Target, a putative zinc-finger domain-containing protein from Pseudomonadota: MMNCEQATQLLSVGMERKLKLKEQAELKMHLLICSGCRQFAQQVQQLRTIIRATKDSSDKPEEKK

Starting antibody Fv, its heavy (HC) and light (LC) chains each numbered sequentially: VH: QVQLVQSGAEVKKPGASVKVSCKGSGYDFEDDFVHWVRQAPGQRLEWIGEILPRYDFKKYNQKFKGRVTLTVDISASTAYMELSSLRSEDTAVYYCARLIEGFFYGPGDDIWGQGTLVTVSS VL: DVVMTQSPLSLPVTPGEPASISCRSSQSLLESNGLSTLNWYLQKPGQSPQLLIYGISNRASGVPDRFSGSGSGTDFTLKISRVEAEDVGVYYCMQASIFSITFGQGTKVEIK

Here is the predicted structure of the unmutated complex.
């Protein structure tokens, strides 16, 4: 079972790459019991949404990645 | 190839229990949630609960709390759903599945079992 | 609990024409808890559900580009740019969160 430091690191890593299956499952299990890490995950998701919206508005020619 | 293969159809009387099996192959069975979902005839899909085999971690839809038990046999790569005190309203096709959930955009697509028809009739 | 509401519940279509299905959640999926998403499924007669769209707008493997998803907050849409005969069946939206999973009522798409 991961601790809060591992969970917050993994949430940050998830902005840069897709999480492995085991990482997703263990992170989900931690987030079910830790409200602090849930709040951090919400912040990370909000930032991710802003970054993606900015990229789409700039109309970059890039493929999926 | 990732697969989920379920046990065969069952006919039960009210008040009985049913145990449906779901054998996973082609992936690390321990490391992903197995979800259970049912569909009564003409009705919407309904989530029953989930289990993470490595930790025997379980979460149930509150509607089924007290009547459903999820278990696993890791050595057999098999998950089980047991539903007790059956009623006619429990007549449905029961699915096991691996589902893409939340913002965790991980590898692979949804994988669904073929479904198990459970008929509860007097 | 998060309630998912689809419209229309029945959608007769002519092949080659566009179709659009709406899904509304009782709570914001993107911002209220940050841990939810929305998927779209097609269930053809006699089959298990098959994933079409995950994470609001991402097509699942093998799904044609005539399917697209969009939306945010509480309002989500599945579009089929040109309906084909093989697209008939019942379409479900699904919210998935770490706490629970709920499905919409389904939209039956059929050739008229």

All structures and binding outcomes here were predicted from modelled interfaces, and none was measured.

## Trial 1: HC 55

Tryptophan was put in place of HC Tyr55, a CDR-H2 residue that hydrogen-bonded to target Glu26 and lay against Met29. The mutation was predicted to be harmless but no better, so the starting design remained the running best. Tryptophan touched target Lys22, Glu26 and Met29 without the hydrogen bond, and the extra surface may have offset that loss.

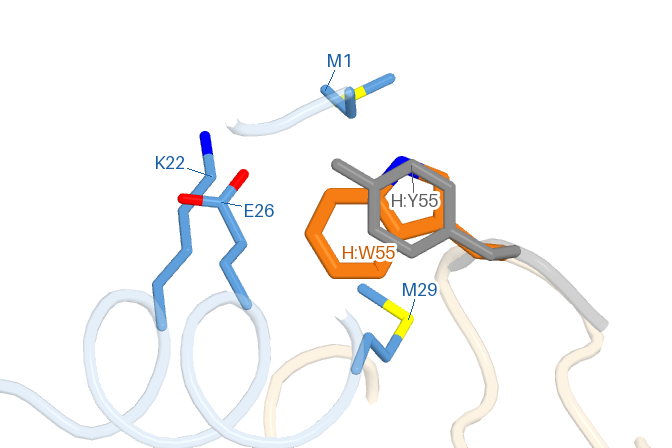
Tryptophan (orange) in place of HC Tyr55 (gray), with target Met1, Lys22, Glu26 and Met29 in blue. Each close-up shows one of several predicted models, with close polar atoms joined by dashes; only those that persist from model to model count as bonds in the text.

## Trial 2: HC 54 and 107

Tyrosine went in place of HC Arg54, which sat near the like charge of target Lys22, and glutamate in place of HC Pro107, which grazed target Gln24 from CDR-H3. The pair was predicted to bind more tightly and became the running best. HC Tyr54 made no lasting contact, while HC Glu107 lay against target Lys18 and Lys20 and formed backbone hydrogen bonds with Leu19 and Gln24. Relieved repulsion could explain the gain, as could a backbone freed from proline's ring.

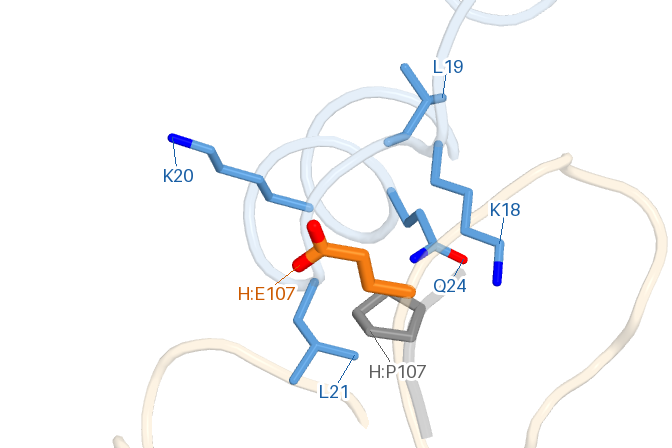
Glutamate in place of HC Pro107, with target Lys18, Leu19, Lys20 and Gln24.

## Trial 3: HC 32

In CDR-H1, phenylalanine was tried in place of HC Asp32, which only brushed target Leu21 and Ala25. By the model, this design was more likely to bind, and it was carried forward. The ring rested on target Leu21 and Lys22, and HC Arg98 also reached that leucine. An aromatic face probably covered this nonpolar spot better than a carboxylate.

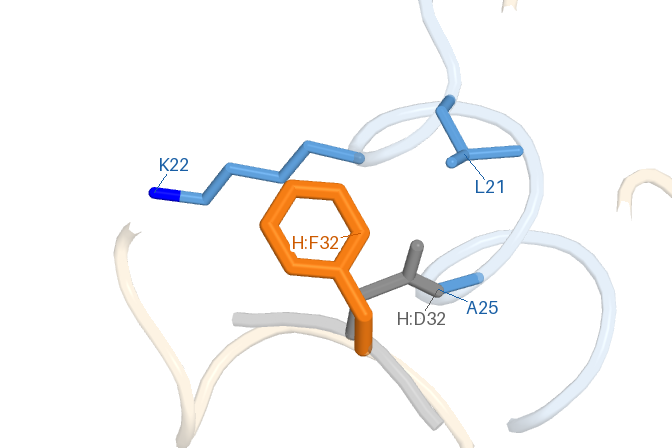
Phenylalanine in place of HC Asp32, with target Leu21, Lys22 and Ala25.

## Trial 4: HC 54 and 106

Arginine returned in place of HC Tyr54, which had no stable partner, and valine went in place of HC Gly106, which skimmed target Lys18, Leu19 and Gln24. Predicted binding was about the same, and neither mutation was kept. Valine met target Leu19, Leu21 and Gln24, but arginine again approached Lys22, and HC Glu107 lost its bond to target Gln24. Gains and losses may have cancelled.

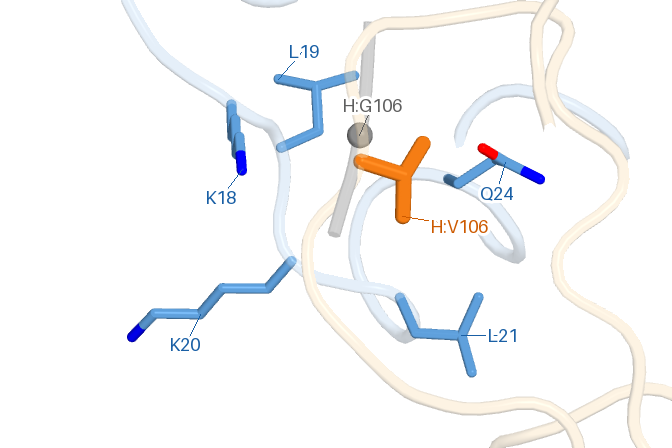
Valine in place of HC Gly106, with target Lys18, Leu19, Leu21 and Gln24.

## Trial 5: LC 99

Lysine was put in place of LC Phe99, whose ring in CDR-L3 leaned on target Leu32 and Arg38. This was predicted to be severely damaging, and the running best stood. The variant could not be placed reliably on the target. Plausibly, lysine both uncovered the leucine and brought a positive charge toward the arginine.

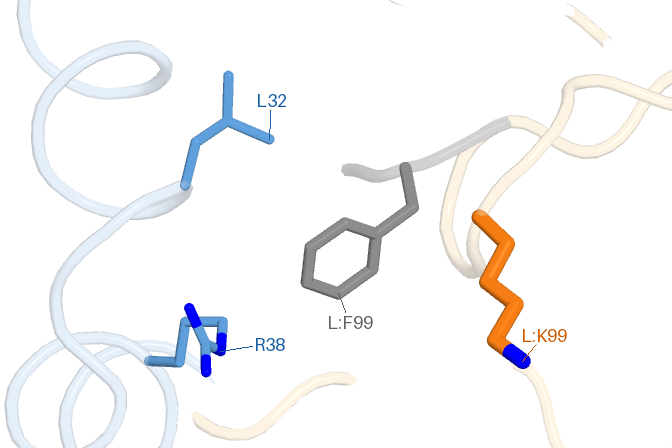
Lysine in place of LC Phe99, overlaid on the earlier design's pose, with target Leu32 and Arg38.

## Trial 6: HC 33 and 105

This trial put isoleucine in place of HC Phe33, which covered target Ala25, Lys28 and Met29, and histidine in place of HC Tyr105, which touched target Arg17, Lys18 and Arg48 and bonded to the Leu19 backbone. The design was far less likely to bind, by the model, and was dropped. No dependable binding arrangement emerged. Losing either large ring may have cost packing, but their effects could not be separated.

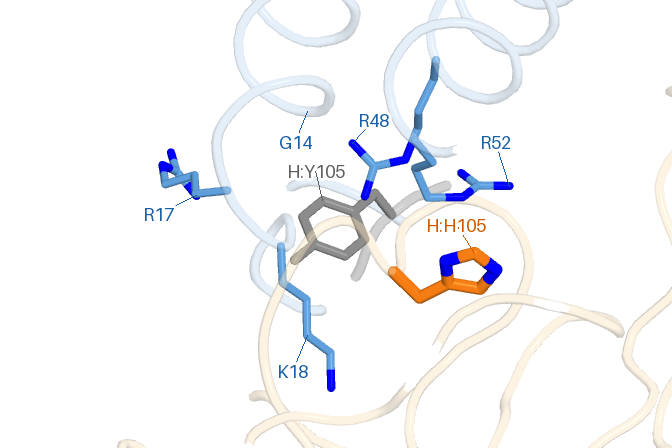
Histidine in place of HC Tyr105, with target Arg17, Lys18 and Arg48.

## Trial 7: HC 31 and 50, LC 30

Isoleucine went in place of HC Asp31, aspartate in place of HC Glu50, and tyrosine in place of LC Leu30. The old acids formed salt bridges with target Lys22 and Lys28, respectively, and the leucine grazed target Gln42 and Gln46. Binding was predicted to be much weaker, so none was kept. Both bridges disappeared, as did the bond from HC Tyr55 to target Glu26, while the new tyrosine hardly reached target Gln42. Lost charge pairing was a likely cause.

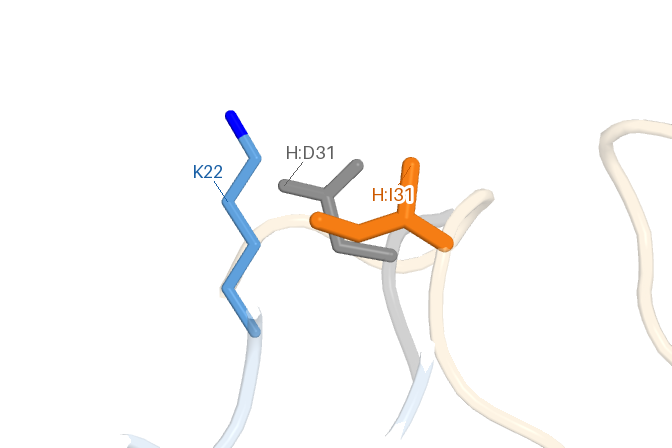
Isoleucine in place of HC Asp31, with target Lys22.

## Trial 8: HC 54, 105 and 106

Arginine in place of HC Tyr54 and valine in place of HC Gly106, both positions with little or no contact, were joined by glutamate in place of HC Tyr105. That tyrosine lay against target Arg17, Lys18 and Arg48 and paired with the Leu19 backbone. The combination was predicted to be advantageous and became the running best.

HC Glu105 kept the backbone pairing, and HC Val106 rested on target Leu19 and Gln24. HC Leu99 and Gly102 gained backbone hydrogen bonds to target Gln24 as HC Glu107 lost its own. Only HC Glu105 distinguished this design from trial 4, so it made the difference in this setting, perhaps by suiting the basic surroundings and letting the loop resettle.

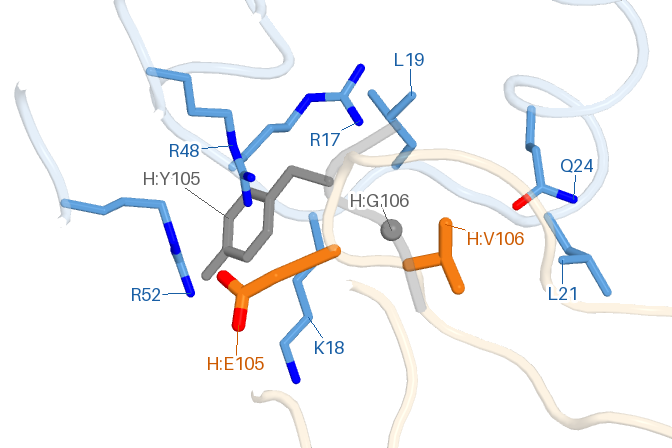
Glutamate in place of HC Tyr105 and valine in place of HC Gly106, with target Arg17, Lys18, Leu19, Gln24 and Arg48.

## Trial 9: HC 102, LC 36

Histidine was tried in place of HC Gly102 and glutamine in place of LC Ser36, which made backbone hydrogen bonds to target Gln24 and Gln45, respectively. The pair was predicted to be harmful and was set aside. Both new residues still bonded to those partners, but HC Glu107 lost its backbone pairing with target Leu21, and HC Phe104 left target Leu27. The added bulk may have displaced CDR-H3.

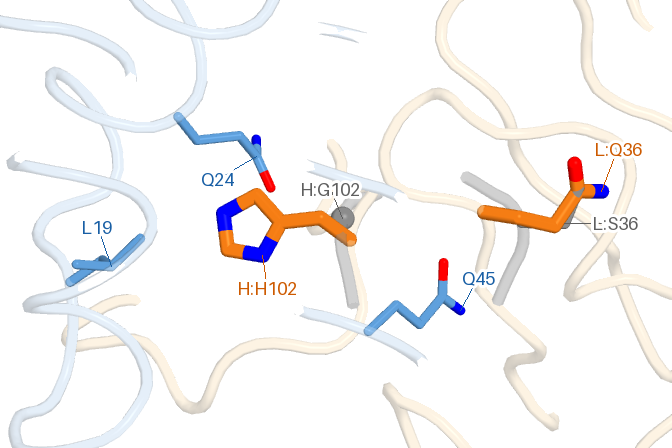
Histidine in place of HC Gly102 and glutamine in place of LC Ser36, with target Leu19, Gln24 and Gln45.

## Trial 10: HC 107, LC 99

Aspartate went in place of HC Glu107, which touched target Lys18 and paired with the Leu19 and Leu21 backbone, and glycine in place of LC Phe99, which covered target Leu32 and Arg38. The variant was predicted to bind far more weakly and was not kept. The antibody shifted on the target, glycine made no lasting contact, and aspartate held only the Leu19 bond. Removing the ring probably mattered, as in trial 5, though the shorter acid may have contributed.

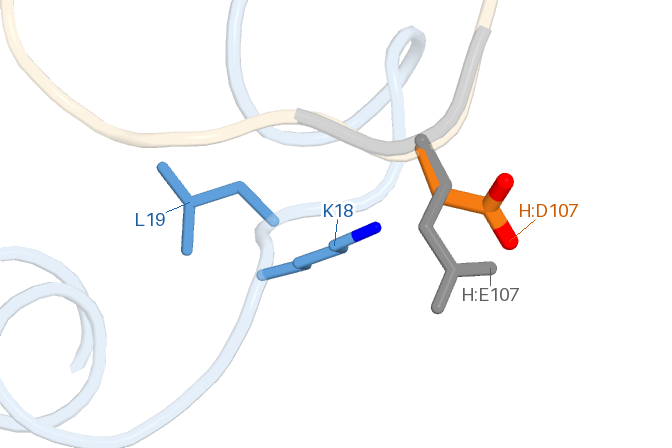
Aspartate in place of HC Glu107, with target Lys18 and Leu19.

## Trial 11: HC 32, 100 and 107

The mutations were aspartate in place of HC Phe32, phenylalanine in place of HC Ile100, and aspartate in place of HC Glu107. All three old residues met target Leu21, through packing, a glancing touch and a backbone bond, respectively. By the model, binding was much less likely, and the running best stood. HC Asp32 only skimmed the target, HC Phe100 found no stable partner, and HC Asp107 bonded only to target Leu19. A looser hold around Leu21 would fit trial 3.

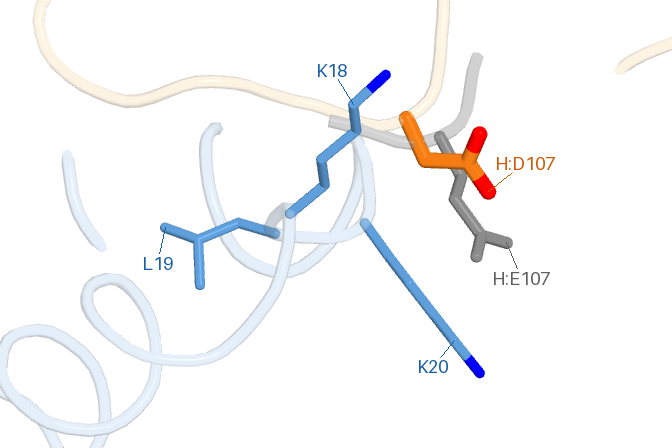
Aspartate in place of HC Glu107, with target Lys18, Leu19 and Lys20.

## Trial 12: HC 100 and 104

Tyrosine was put in place of HC Ile100, which brushed target Leu21 and Gln24, and aspartate in place of HC Phe104, which nestled among target Leu11, Gly14, Leu19, Leu27, Val44 and Arg48. Predicted to be very harmful, the pair was dropped. Tyrosine made little contact, and aspartate exchanged the ring's packing for a salt bridge with target Arg48. That bridge probably could not repay leaving a hydrophobic pocket empty.

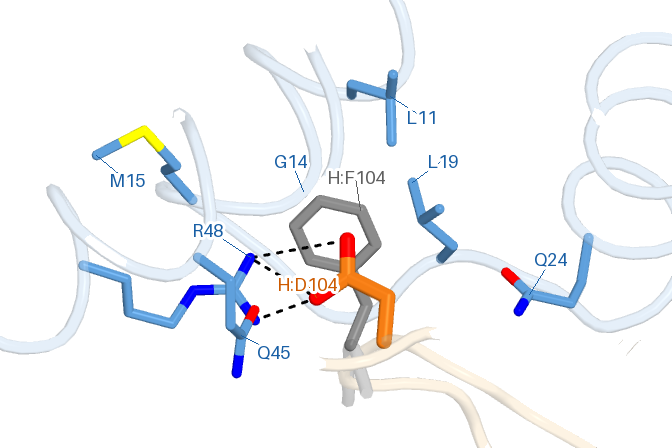
Aspartate in place of HC Phe104, with target Leu11, Gly14, Leu19 and Arg48.

## Trial 13: LC 58 and 98

Glutamine went in place of LC Asn58, which hydrogen-bonded to target Arg52 from CDR-L2, and tryptophan in place of LC Ile98, which sat against target Lys28, Leu31, Leu32 and Arg38. Weaker binding was predicted, and neither was carried forward. Glutamine lost the bond, and tryptophan retained only target Lys28 and Leu31. Either side chain may have been too large for its site.

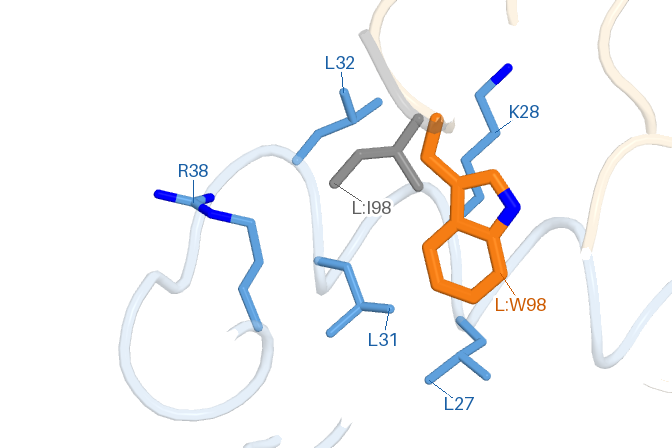
Tryptophan in place of LC Ile98, with target Lys28, Leu31, Leu32 and Arg38.

## Trial 14: HC 31, LC 98

Serine was tried in place of HC Asp31, the salt-bridge partner of target Lys22, with valine in place of LC Ile98, which touched target Lys28, Leu31, Leu32 and Arg38. The mutations were predicted to be tolerated, without gain, so the running best was unchanged. Serine still touched target Lys22, and valine kept Lys28 and Leu32. New salt bridges, from HC Asp28 to target Lys22 and HC Arg54 to target Glu26, may have compensated.

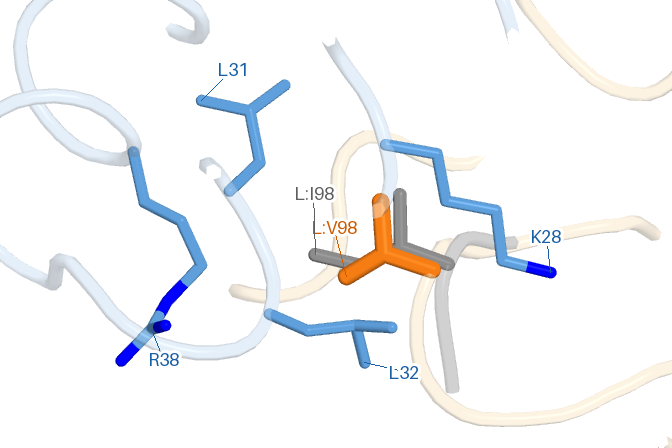
Valine in place of LC Ile98, with target Lys28, Leu31, Leu32 and Arg38.

## Trial 15: HC 106 and 107

Glycine went in place of HC Val106, which rested on target Leu19 and Gln24, and aspartate in place of HC Glu107, which engaged target Lys18, Leu19 and Leu21. The model found this design less likely to bind, and it was discarded. Glycine scarcely reached the target, while aspartate traded the Leu21 bond for one to Gln24. HC Leu99, Glu101 and Gly102 all lost their bonds to target Gln24, suggesting a less well seated loop.

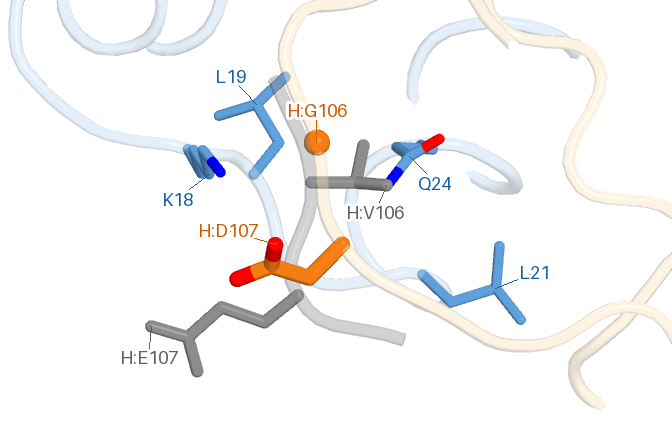
Glycine in place of HC Val106 and aspartate in place of HC Glu107, with target Lys18, Leu19, Leu21 and Gln24.

## Trial 16: HC 100, LC 98

Valine was put in place of HC Ile100, which grazed target Leu21 and Gln24, and glutamate in place of LC Ile98, which lay on target Lys28, Leu31, Leu32 and Arg38. Together they were predicted to be damaging, and the running best stood. Valine made little contact, and glutamate bridged to target Arg38 but gave up the packing. As in trial 12, a charge pair seemed a poor substitute for nonpolar contact.

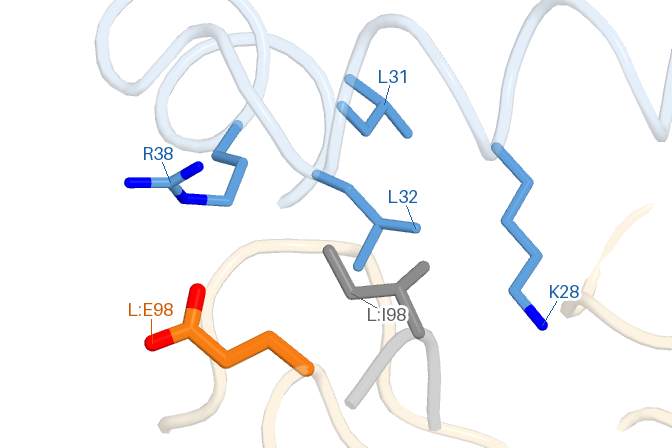
Glutamate in place of LC Ile98, with target Lys28, Leu31, Leu32 and Arg38.

## Trial 17: HC 99, 103 and 105

Isoleucine went in place of HC Leu99, tyrosine in place of HC Phe103, and proline in place of HC Glu105. The old residues made backbone hydrogen bonds with target Gln24, Arg48 and Leu19, respectively, and the ring leaned on Gln45 and Arg48. The design was predicted to bind more weakly and was not kept. Isoleucine lost its bond, tyrosine now touched target Gln24 and bonded to Gln45, and proline kept Leu19 while touching Lys18 and Arg48. HC Glu101 and Gly102 also released target Gln24, so loop rearrangement may have been responsible.

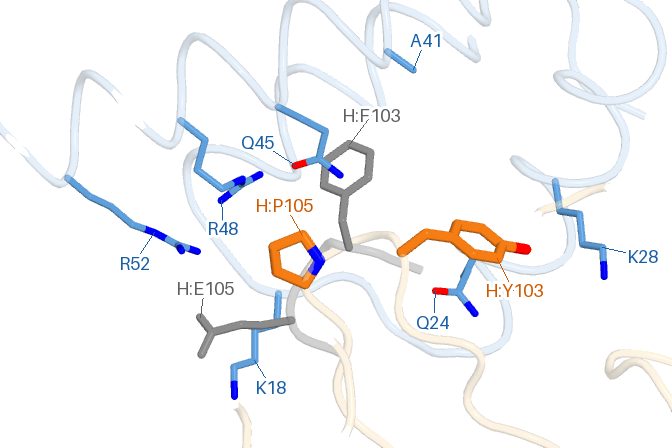
Proline in place of HC Glu105 and tyrosine in place of HC Phe103, with target Lys18, Gln24, Gln45 and Arg48.

## The final design

The overall best came from trial 8 and was predicted to bind far more tightly than the start. It carried phenylalanine in place of HC Asp32, glutamate in place of HC Tyr105, valine in place of HC Gly106, and glutamate in place of HC Pro107.

Final sequence: VH: QVQLVQSGAEVKKPGASVKVSCKGSGYDFEDFFVHWVRQAPGQRLEWIGEILPRYDFKKYNQKFKGRVTLTVDISASTAYMELSSLRSEDTAVYYCARLIEGFFEVEGDDIWGQGTLVTVSS VL: DVVMTQSPLSLPVTPGEPASISCRSSQSLLESNGLSTLNWYLQKPGQSPQLLIYGISNRASGVPDRFSGSGSGTDFTLKISRVEAEDVGVYYCMQASIFSITFGQGTKVEIK

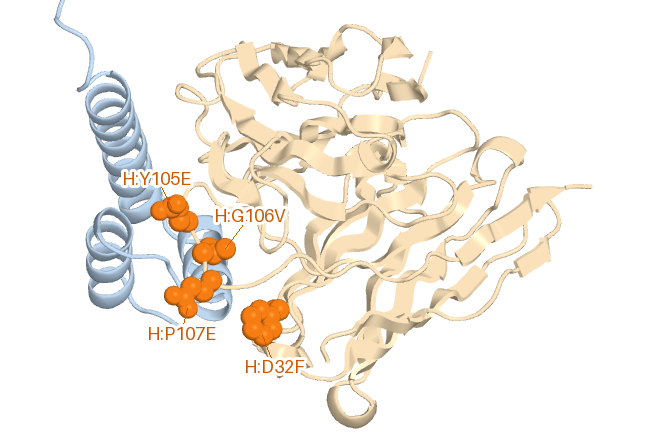
The final complex, with the target pale blue, the binder pale orange, and side chains changed from the start as orange spheres.

## What the target wants

The predictions favored nonpolar cover for the target's leucines. The clearest cases were phenylalanine at HC 32, against target Leu21, and at LC 99, against target Leu32 and Arg38. Combined mutations also pointed to phenylalanine at HC 104 and a medium-sized branched residue at LC 98.

In CDR-H3, the predictions favored HC Glu105, Val106 and Glu107 along target Lys18 to Leu21, with HC Gly102 and its neighbors making backbone bonds to target Gln24. Acids within reach of target Lys22 and Lys28, such as HC Asp31 and Glu50, also appeared useful, while HC 55 accepted tyrosine or tryptophan.

Changes to avoid, mostly judged from combined mutations, were trading hydrophobic packing for charge even when a salt bridge formed, shortening HC Glu50 or Glu107, and adding bulk at HC 102 or LC 98.